# Designing a minibinder against an IS200-like transposase domain

The starting design is an 82-residue minibinder that rests its second and third helices against the target, an IS200-like transposase domain-containing protein from Planctomycetaceae.

Target sequence: MTYSRRKTLRRFEKSRDAHELTFSCQGRRPLLVNDDWNRLLADHINQATSRHGYDLIAYVFMPEHVHLLVLPHEKCRSISVLLSGIKRPFSYRVKQILAESHDPLLDELTIQQRPGINAFRFWLEGAGYDRNLTNTQTFEAAIEYIHNNPARRGLCERAIDWRWSSARHFLEPGSQSDDSLPRLDSIPVQWKSTGNGFY

Starting design: MTEEELEELLEEMRQELEEARKKHGGDPSSSSILSQAAKVFRKFESAVNNPDDFSDEERKRRVKQDARIFKYLLNELDERSR

A model of the two together, with the target as the first chain:
């Protein structure tokens, strides 16, 4: 009856939980200190979120790891597919760059899986961290955590001062855009703590 | 920052890198972080020495960020060696 329909509708709406995703460089190496690589990473994030049906809400590129906050569309692919769509093409291109420049990092990131079989590993293996967020309080807390991470680590004085973060978009709306950064999507009204729905 | 302050910071960072190499250079597990710190140092040095490659505002932003990343990397190197 009405309770059953409302519970089904709320479950349908909640089937699109927000996801806080974290993935790390192999060995927690501080590899994301190269602006060209961070631009490449941003490009692959843009392509993967668009292709696999996710809104990007917030992000930060730390030297050793990445935080993303994403919201799935109704017809999204799995988080595993999203992450593969970011990590694999990025890793492939970095491998090529290291090989072309004869950078010893290529060998350092190449591990032996078994005799005669080697694999380049930019990223720590596994899915990384995936936390479902189901309410506005934890959603907003995740945004704050993501944005303050660089300042907490001593990389900048204020969250807004870290280039590789969505913090400036939130704290200085209307500021000049930077096409080298990941594109952000609007926060849907049901995720805002003020409860000020549409307008 | 003045040009004098930038040159002082450059020399400070050069000395810190050399000290880190002496302290950690015999440890293969430190090699990657030392290499990244050296690359960040060269970016900083390039920006200090080539002001015509950037606007004044962009140069100031670059040198400030690169100096902080450099110090972060040296701190991580020390933390991981404990």
């Amino acid at each position: 009856m009405t309770y059953s329909r409302r519970k089904t509708l709320r479950r349908f709406e909640k089937s699109r939980d927000a996801h806080e995703l974290t993935f790390s460089c192999q060995g927690r190496r501080p590899l994301l200190v190269n602006d060209d690589w961070n631009r490449l990473l941003a490009d692959h994030i843009n392509q993967a979120t668009s292709r696999h049906g996710y809104d990007l809400i917030a992000y930060v590129f730390m030297p050793e790891h990445v935080h993303l906050l994403v919201l799935p569309h109704e017809k999204c692919r799995s988080i595993s597919v999203l992450l593969s769509g970011i990590k694999r093409p990025f890793s492939y291109r970095v491998k090529q760059i290291l090989a072309e420049s004869h950078d010893p990092l290529l060998d350092e990131l190449t591990i032996q899986q078994r005799p005669g079989i080697n694999a380049f590993r930019f990223w720590l293996e596994g899915a990384g961290y995936d936390r479902n967020l189901t309410n506005t309080q934890t959603f907003e807390a995740a945004i704050e955590y993501i944005h303050n991470n660089p300042a907490r680590r001593g990389l900048c004085e204020r969250a807004i001062d870290w280039r590789w973060s969505s913090a400036r978009h939130f704290l200085e709306p209307g500021s000049q855009s930077d096409d080298s950064l990941p594109r952000l999507d609007s926060i849907p009204v049901q995720w805002k703590s003020t409860g000020n729905g549409f307008y | 920052m003045t040009e004098e302050e930038l040159e002082e910071l450059l020399e400070e960072m050069r000395q810190e890198l050399e000290e880190a190499r002496k302290k950690h250079g015999g440890d293969p597990s430190s090699s990657s972080i030392l290499s990244q710190a050296a690359k960040v140092f060269r970016k900083f040095e390039s920006a200090v020495n080539n002001p015509d490659d950037f606007s004044d505002e962009e140069r100031k932003r670059r040198v400030k960020q690169d100096a902080r990343i450099f110090k972060y990397l040296l701190n991580e190197l020390d933390e991981r060696s404990r």

Binder helix 2 lies along target P30 and V33, with polar links to R29, D35, D103 and E108. Helix 3 meets target W162, the loop from L155 to E157, and P63, E64 and R153.

All structures and binding effects here are computational predictions, not experimental measurements. Mutations are always in the binder, and each variant is compared with the parent sequence, the best design so far.

## Y72→F

Q: What happens when Y72→F removes a hydroxyl from helix 3?

A: Predicted binding is weaker. Tyrosine hydrogen-bonds to target E64 and R153, whereas phenylalanine keeps only nonpolar contact with P63 and L155. This polar spot seems to want more than a bare ring.

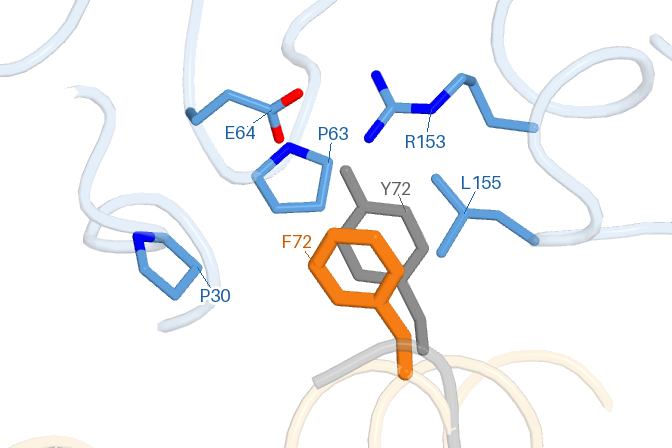
Y72→F near target P63, E64, R153 and L155, with the old side chain gray, the new one orange and target residues blue. Here and below, any dashes link polar atoms that lie close in one sampled model; the discussion ignores those that don't recur across predictions.

## I69→V

Q: How does the smaller side chain of I69→V fare on helix 3?

A: The variant is predicted to bind more tightly and becomes the parent sequence. Both side chains sit against target V33 and W162, so the contacts here do not explain the gain. Elsewhere, binder S32 adds a backbone hydrogen bond with target E108.

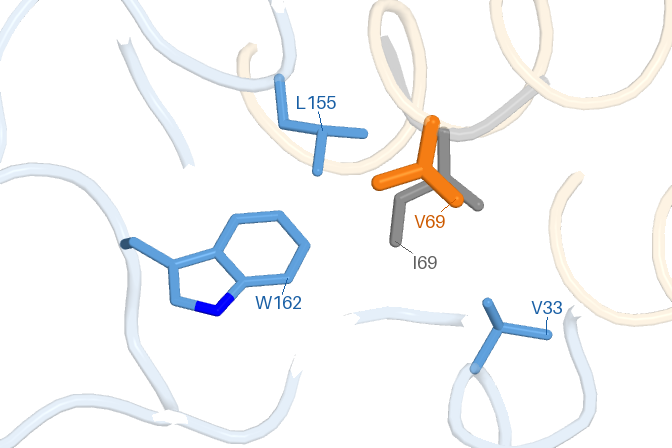
I69→V beside target V33, L155 and W162.

## I33→V

Q: What does the same trim do on helix 2, as I33→V?

A: Predicted affinity holds steady, and I33 stays. Valine still reaches target P30, so the extra carbon appears dispensable.

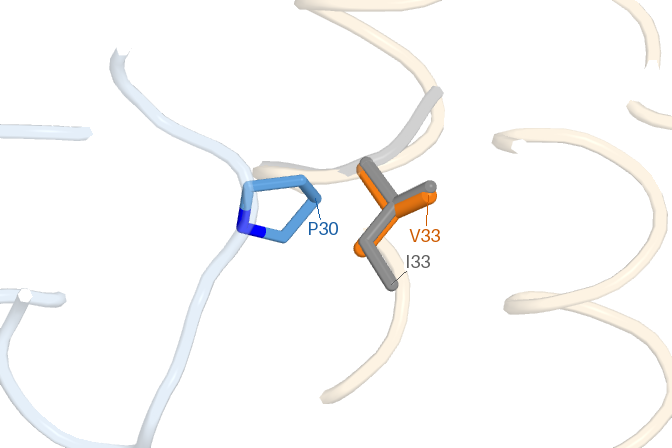
I33→V next to target P30.

## K43→Q

Q: What follows when K43→Q takes a charge off helix 2?

A: Predicted affinity rises sharply, and Q43 is carried forward. Lysine forms a salt bridge with target D35 and a hydrogen bond to the V33 backbone. Glutamine gives up the bridge but bonds to the backbone of both residues. Its amide, which can donate and accept hydrogen bonds, probably suits this exposed backbone better. Binder Q36 also gains contact with target L31, and binder E58 pairs with target R168.

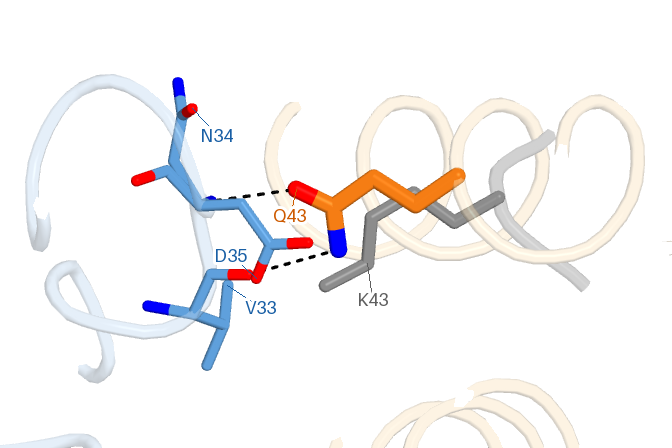
Q43 in place of K43, with target V33, N34 and D35.

## Y72→W

Q: How does the larger ring of Y72→W compare?

A: Predicted binding is about the same, so tyrosine remains. Tryptophan keeps contact with target P63 and L155 and trades the hydrogen bond to E64 for one to the R153 backbone. Since phenylalanine falls short, the useful feature may be a ring that can also hydrogen-bond.

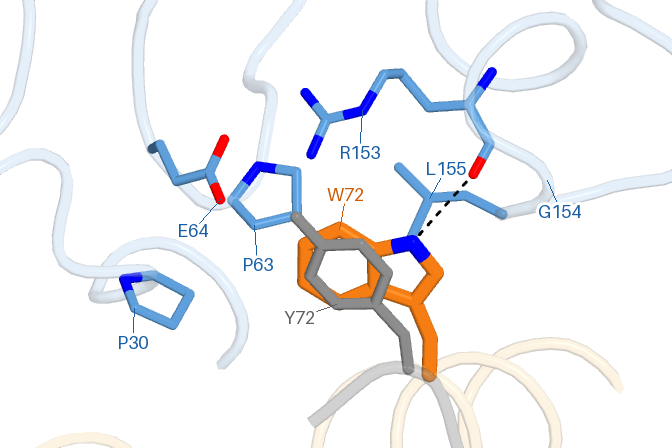
Y72→W among target P63, E64, R153, G154 and L155.

## S35→R

Q: What comes of adding a long, charged side chain to helix 2 with S35→R?

A: The variant scores level with the parent sequence and is set aside. Serine only grazes target D103, while arginine lies against P104 and forms a salt bridge with E108. However, binder S32 loses its hydrogen bonding to E108, and Q36 leaves target L31. The gains and losses may cancel.

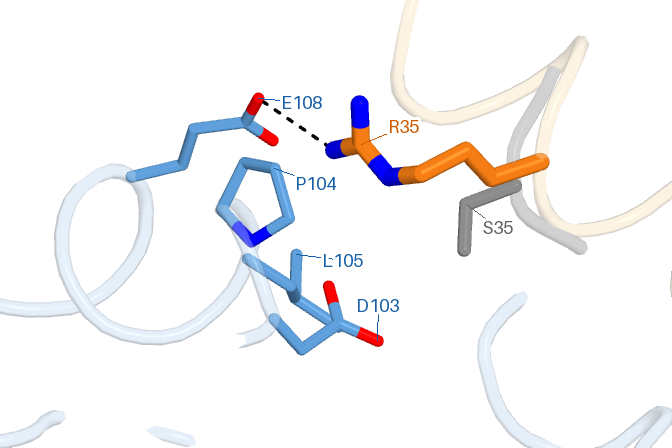
S35→R facing target D103, P104, L105 and E108.

## K64→A + Y72→D

Q: What is the effect of K64→A + Y72→D, both on helix 3?

A: Predicted binding is far weaker. In the parent sequence, binder K64 pairs with target E157, and Y72 touches target P63, E64 and L155. The variant cannot be placed reliably, so its contacts are unknown. Losing the salt bridge and ring while putting an acid near target E64 could all hurt, but neither mutation can be blamed alone.

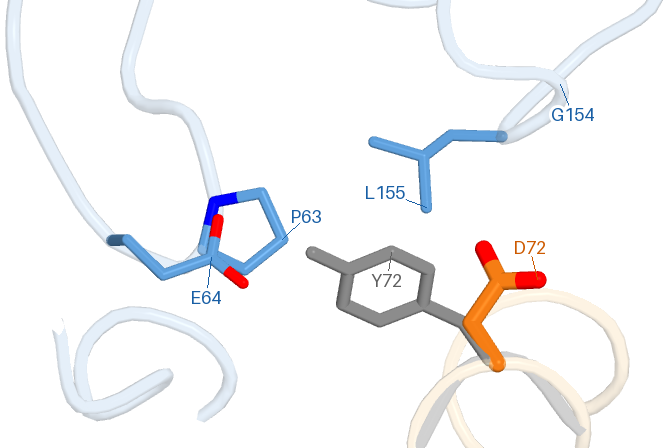
Y72→D, with the variant overlaid on the earlier design's pose, near target P63, E64, G154 and L155.

## E58→K

Q: What does reversing a charge on helix 3 with E58→K do?

A: It is predicted to diminish binding. Glutamate forms a salt bridge with target R168, despite lying near the acidic D178. Lysine merely brushes Q176, and a positive charge is probably a poor match for the nearby arginines.

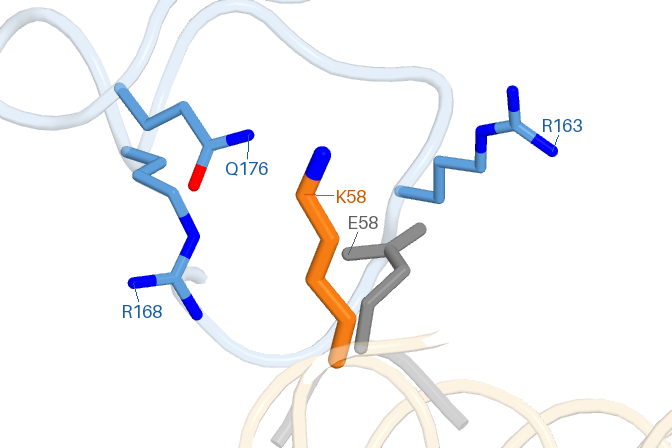
E58→K with target R163, R168 and Q176.

## Q36→G + K39→Q

Q: How does helix 2 respond to Q36→G + K39→Q?

A: The pair is predicted to boost binding, and both mutations join the parent sequence. Glycine gives up most of Q36's contact with target L31 and V33, while Q39 touches N34 as lysine does. Binder S32 settles against target R29 but loses a hydrogen bond to E108, and the salt bridge from binder E58 disappears, so that bridge seems not to be essential. These contacts do not explain the gain, and neither mutation can be credited alone.

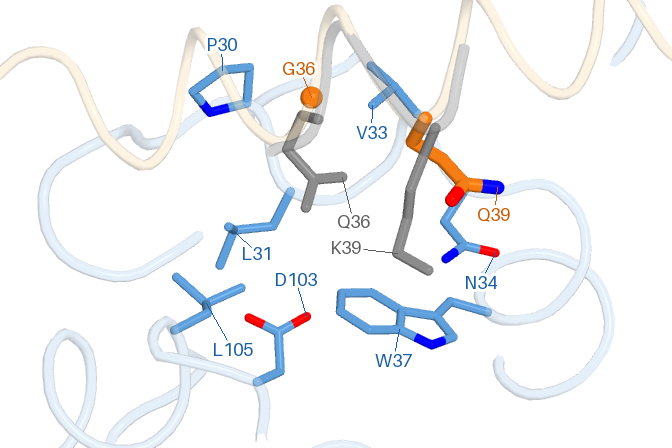
Q36→G + K39→Q near target L31, V33, N34 and D103.

## I33→L + D66→Y

Q: What about I33→L on helix 2 together with D66→Y on helix 3?

A: Predicted affinity hardly moves, and neither is kept. Leucine makes slighter contact with target P30 than isoleucine does. Tyrosine rests against target D35 and hydrogen-bonds to it, where aspartate has no lasting partner. A new contact does not guarantee a net gain.

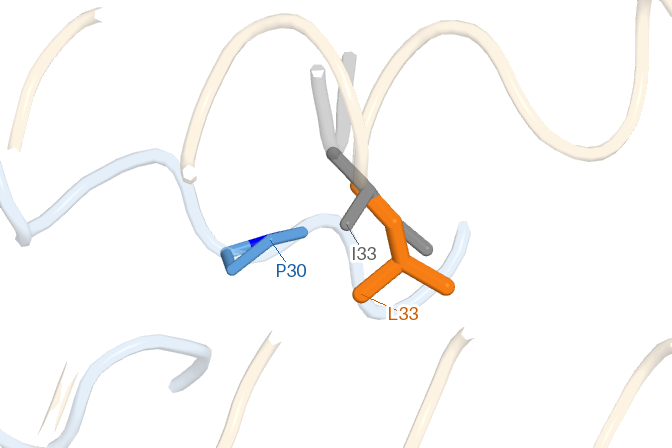
I33→L beside target P30.

## E18→A

Q: Does E18→A, on helix 1, make a difference?

A: Predicted binding is essentially unchanged, and E18 stays. Neither side chain makes sustained contact with the target, which likely explains the indifference.

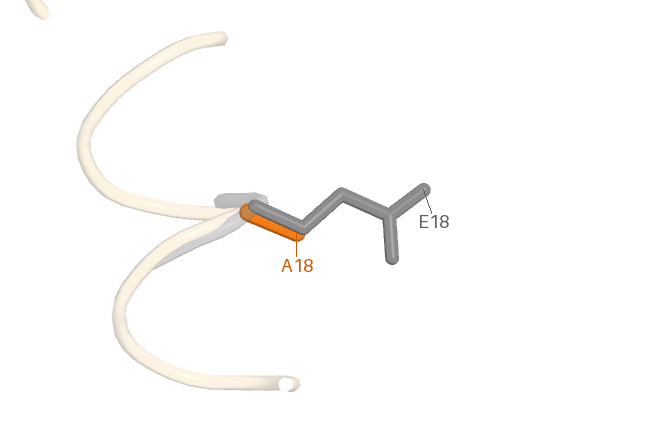
E18→A, with no target residue close enough to be drawn.

## R68→F

Q: What happens when R68→F puts an aromatic ring in place of a charge on helix 3?

A: The variant is predicted to bind about as tightly, so R68 is retained. Arginine lies along target L155 and C156 and forms a salt bridge with E157. Phenylalanine covers the same stretch without a charge, suggesting that packing can stand in for the bridge.

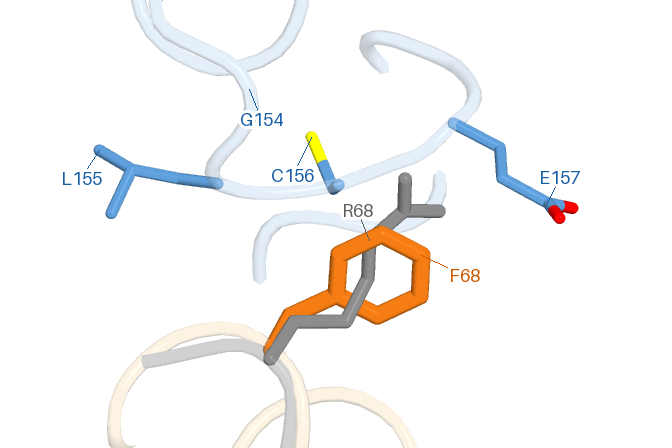
R68→F along target G154, L155, C156 and E157.

## R62→F

Q: And the same exchange earlier in helix 3, R62→F?

A: It scores on a par with the parent sequence and is not adopted. Arginine pairs with target D35 but sits near the positive R39 and R163. Phenylalanine simply leans on R163, so removing attraction and repulsion together may balance out.

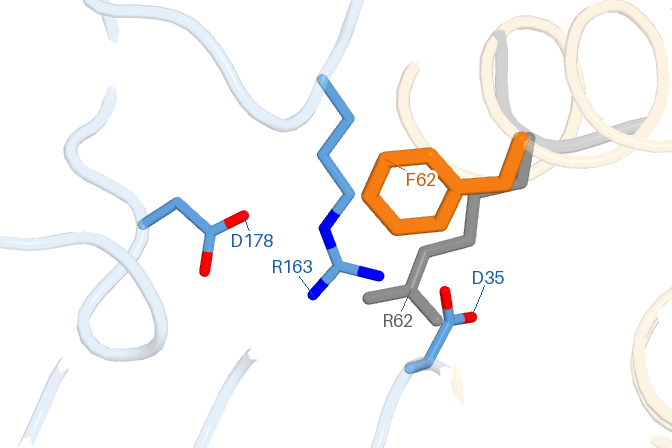
R62→F near target D35, R163 and D178.

## K64→R + R68→I

Q: How does K64→R + R68→I do on helix 3?

A: Predicted affinity stays much the same, and the parent sequence stands. Binder R64 preserves lysine's salt bridge with target E157. Isoleucine keeps contact with L155 but lets go of C156 and E157, again suggesting that position 68 need not be charged.

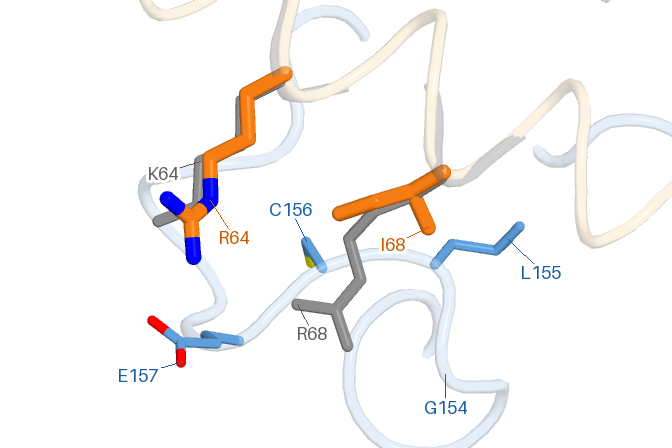
K64→R + R68→I against target G154, L155, C156 and E157.

## K64→P + Y72→R

Q: What results from K64→P + Y72→R on that helix?

A: Predicted affinity falls steeply. Proline loses the salt bridge with target E157 and may distort the helix. Arginine still touches target L155 and replaces tyrosine's hydrogen bond to E64 with a salt bridge, but it brings a positive charge close to R153. Either mutation, or both, could be responsible.

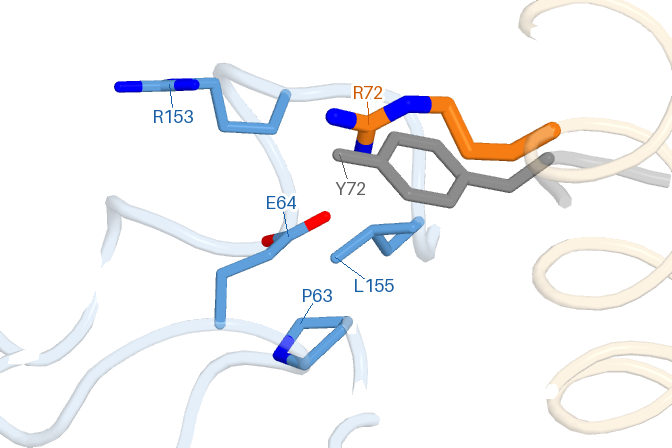
Y72→R with target P63, E64, R153 and L155.

## Q43→K

Q: With the parent sequence as it now is, what does Q43→K do on helix 2?

A: The variant is predicted to bind more weakly, so Q43 stays. Lysine restores the salt bridge with target D35 and still bonds to the V33 backbone, but loses the hydrogen bond to the D35 backbone. Both directions of this exchange suggest that the backbone bond is worth more here than the charge pair.

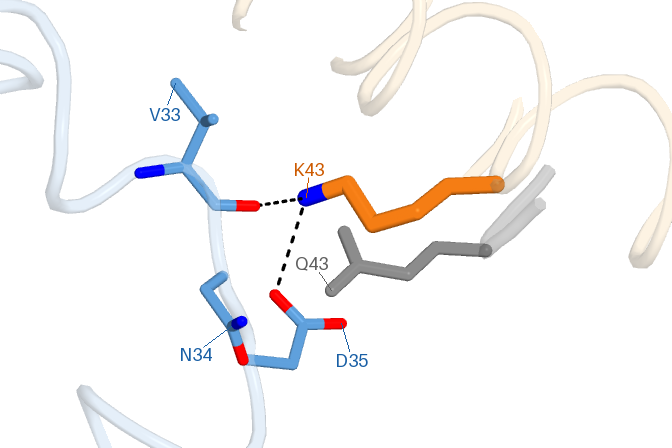
K43 in place of Q43, with target V33, N34 and D35.

## I33→L

Q: How does I33→L fare by itself on helix 2?

A: Predicted binding shows no clear change, and isoleucine is kept. Leucine also rests on target P30, so this position seems to accept any of the branched hydrophobic side chains tried.

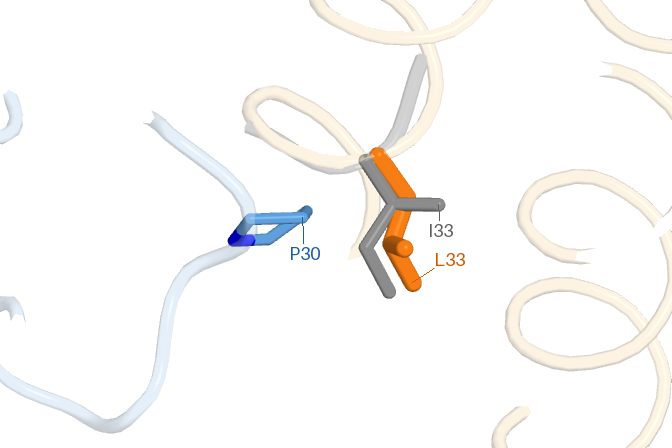
I33→L on its own, next to target P30.

## The best design and what the target wants

The best design carries Q36→G + K39→Q + K43→Q + I69→V. Its predicted binding is far stronger than the starting design's, and its interface is modelled with confidence.

Final design: MTEEELEELLEEMRQELEEARKKHGGDPSSSSILSGAAQVFRQFESAVNNPDDFSDEERKRRVKQDARVFKYLLNELDERSR

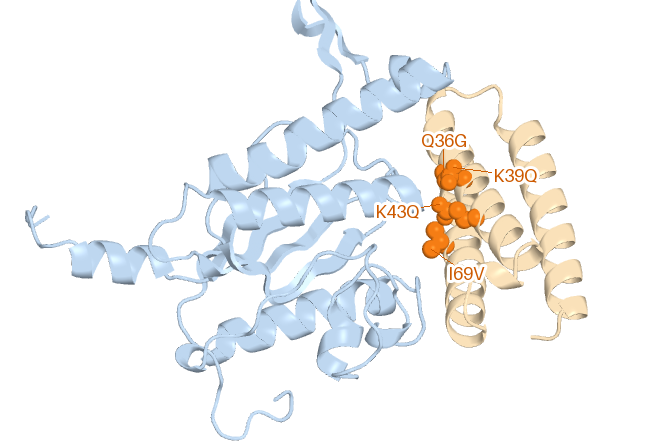
The whole final complex, with the target pale blue, the binder pale orange and side chains that differ from the start as orange spheres.

The predictions favor a nonpolar center, with binder I33 and L73 on target P30, V40 on V33, and V69 against V33 and W162. Valine is preferred to isoleucine at 69, while 33 accepts isoleucine, valine or leucine.

Around that center, they favor glutamine at binder position 43, bonding to the backbone of target V33 and D35, and a hydrogen-bonding aromatic, tyrosine or tryptophan, at 72 beside target L155. G36 and Q39 are favored as a pair. Lysine or arginine at 64 pairs with target E157, though its value is never tested alone. Positions 18, 35, 62 and 68 tolerate the substitutions tried.

The choices to avoid, by these predictions, are lysine at 43 or 58, phenylalanine at 72, and the combinations K64→A + Y72→D and K64→P + Y72→R.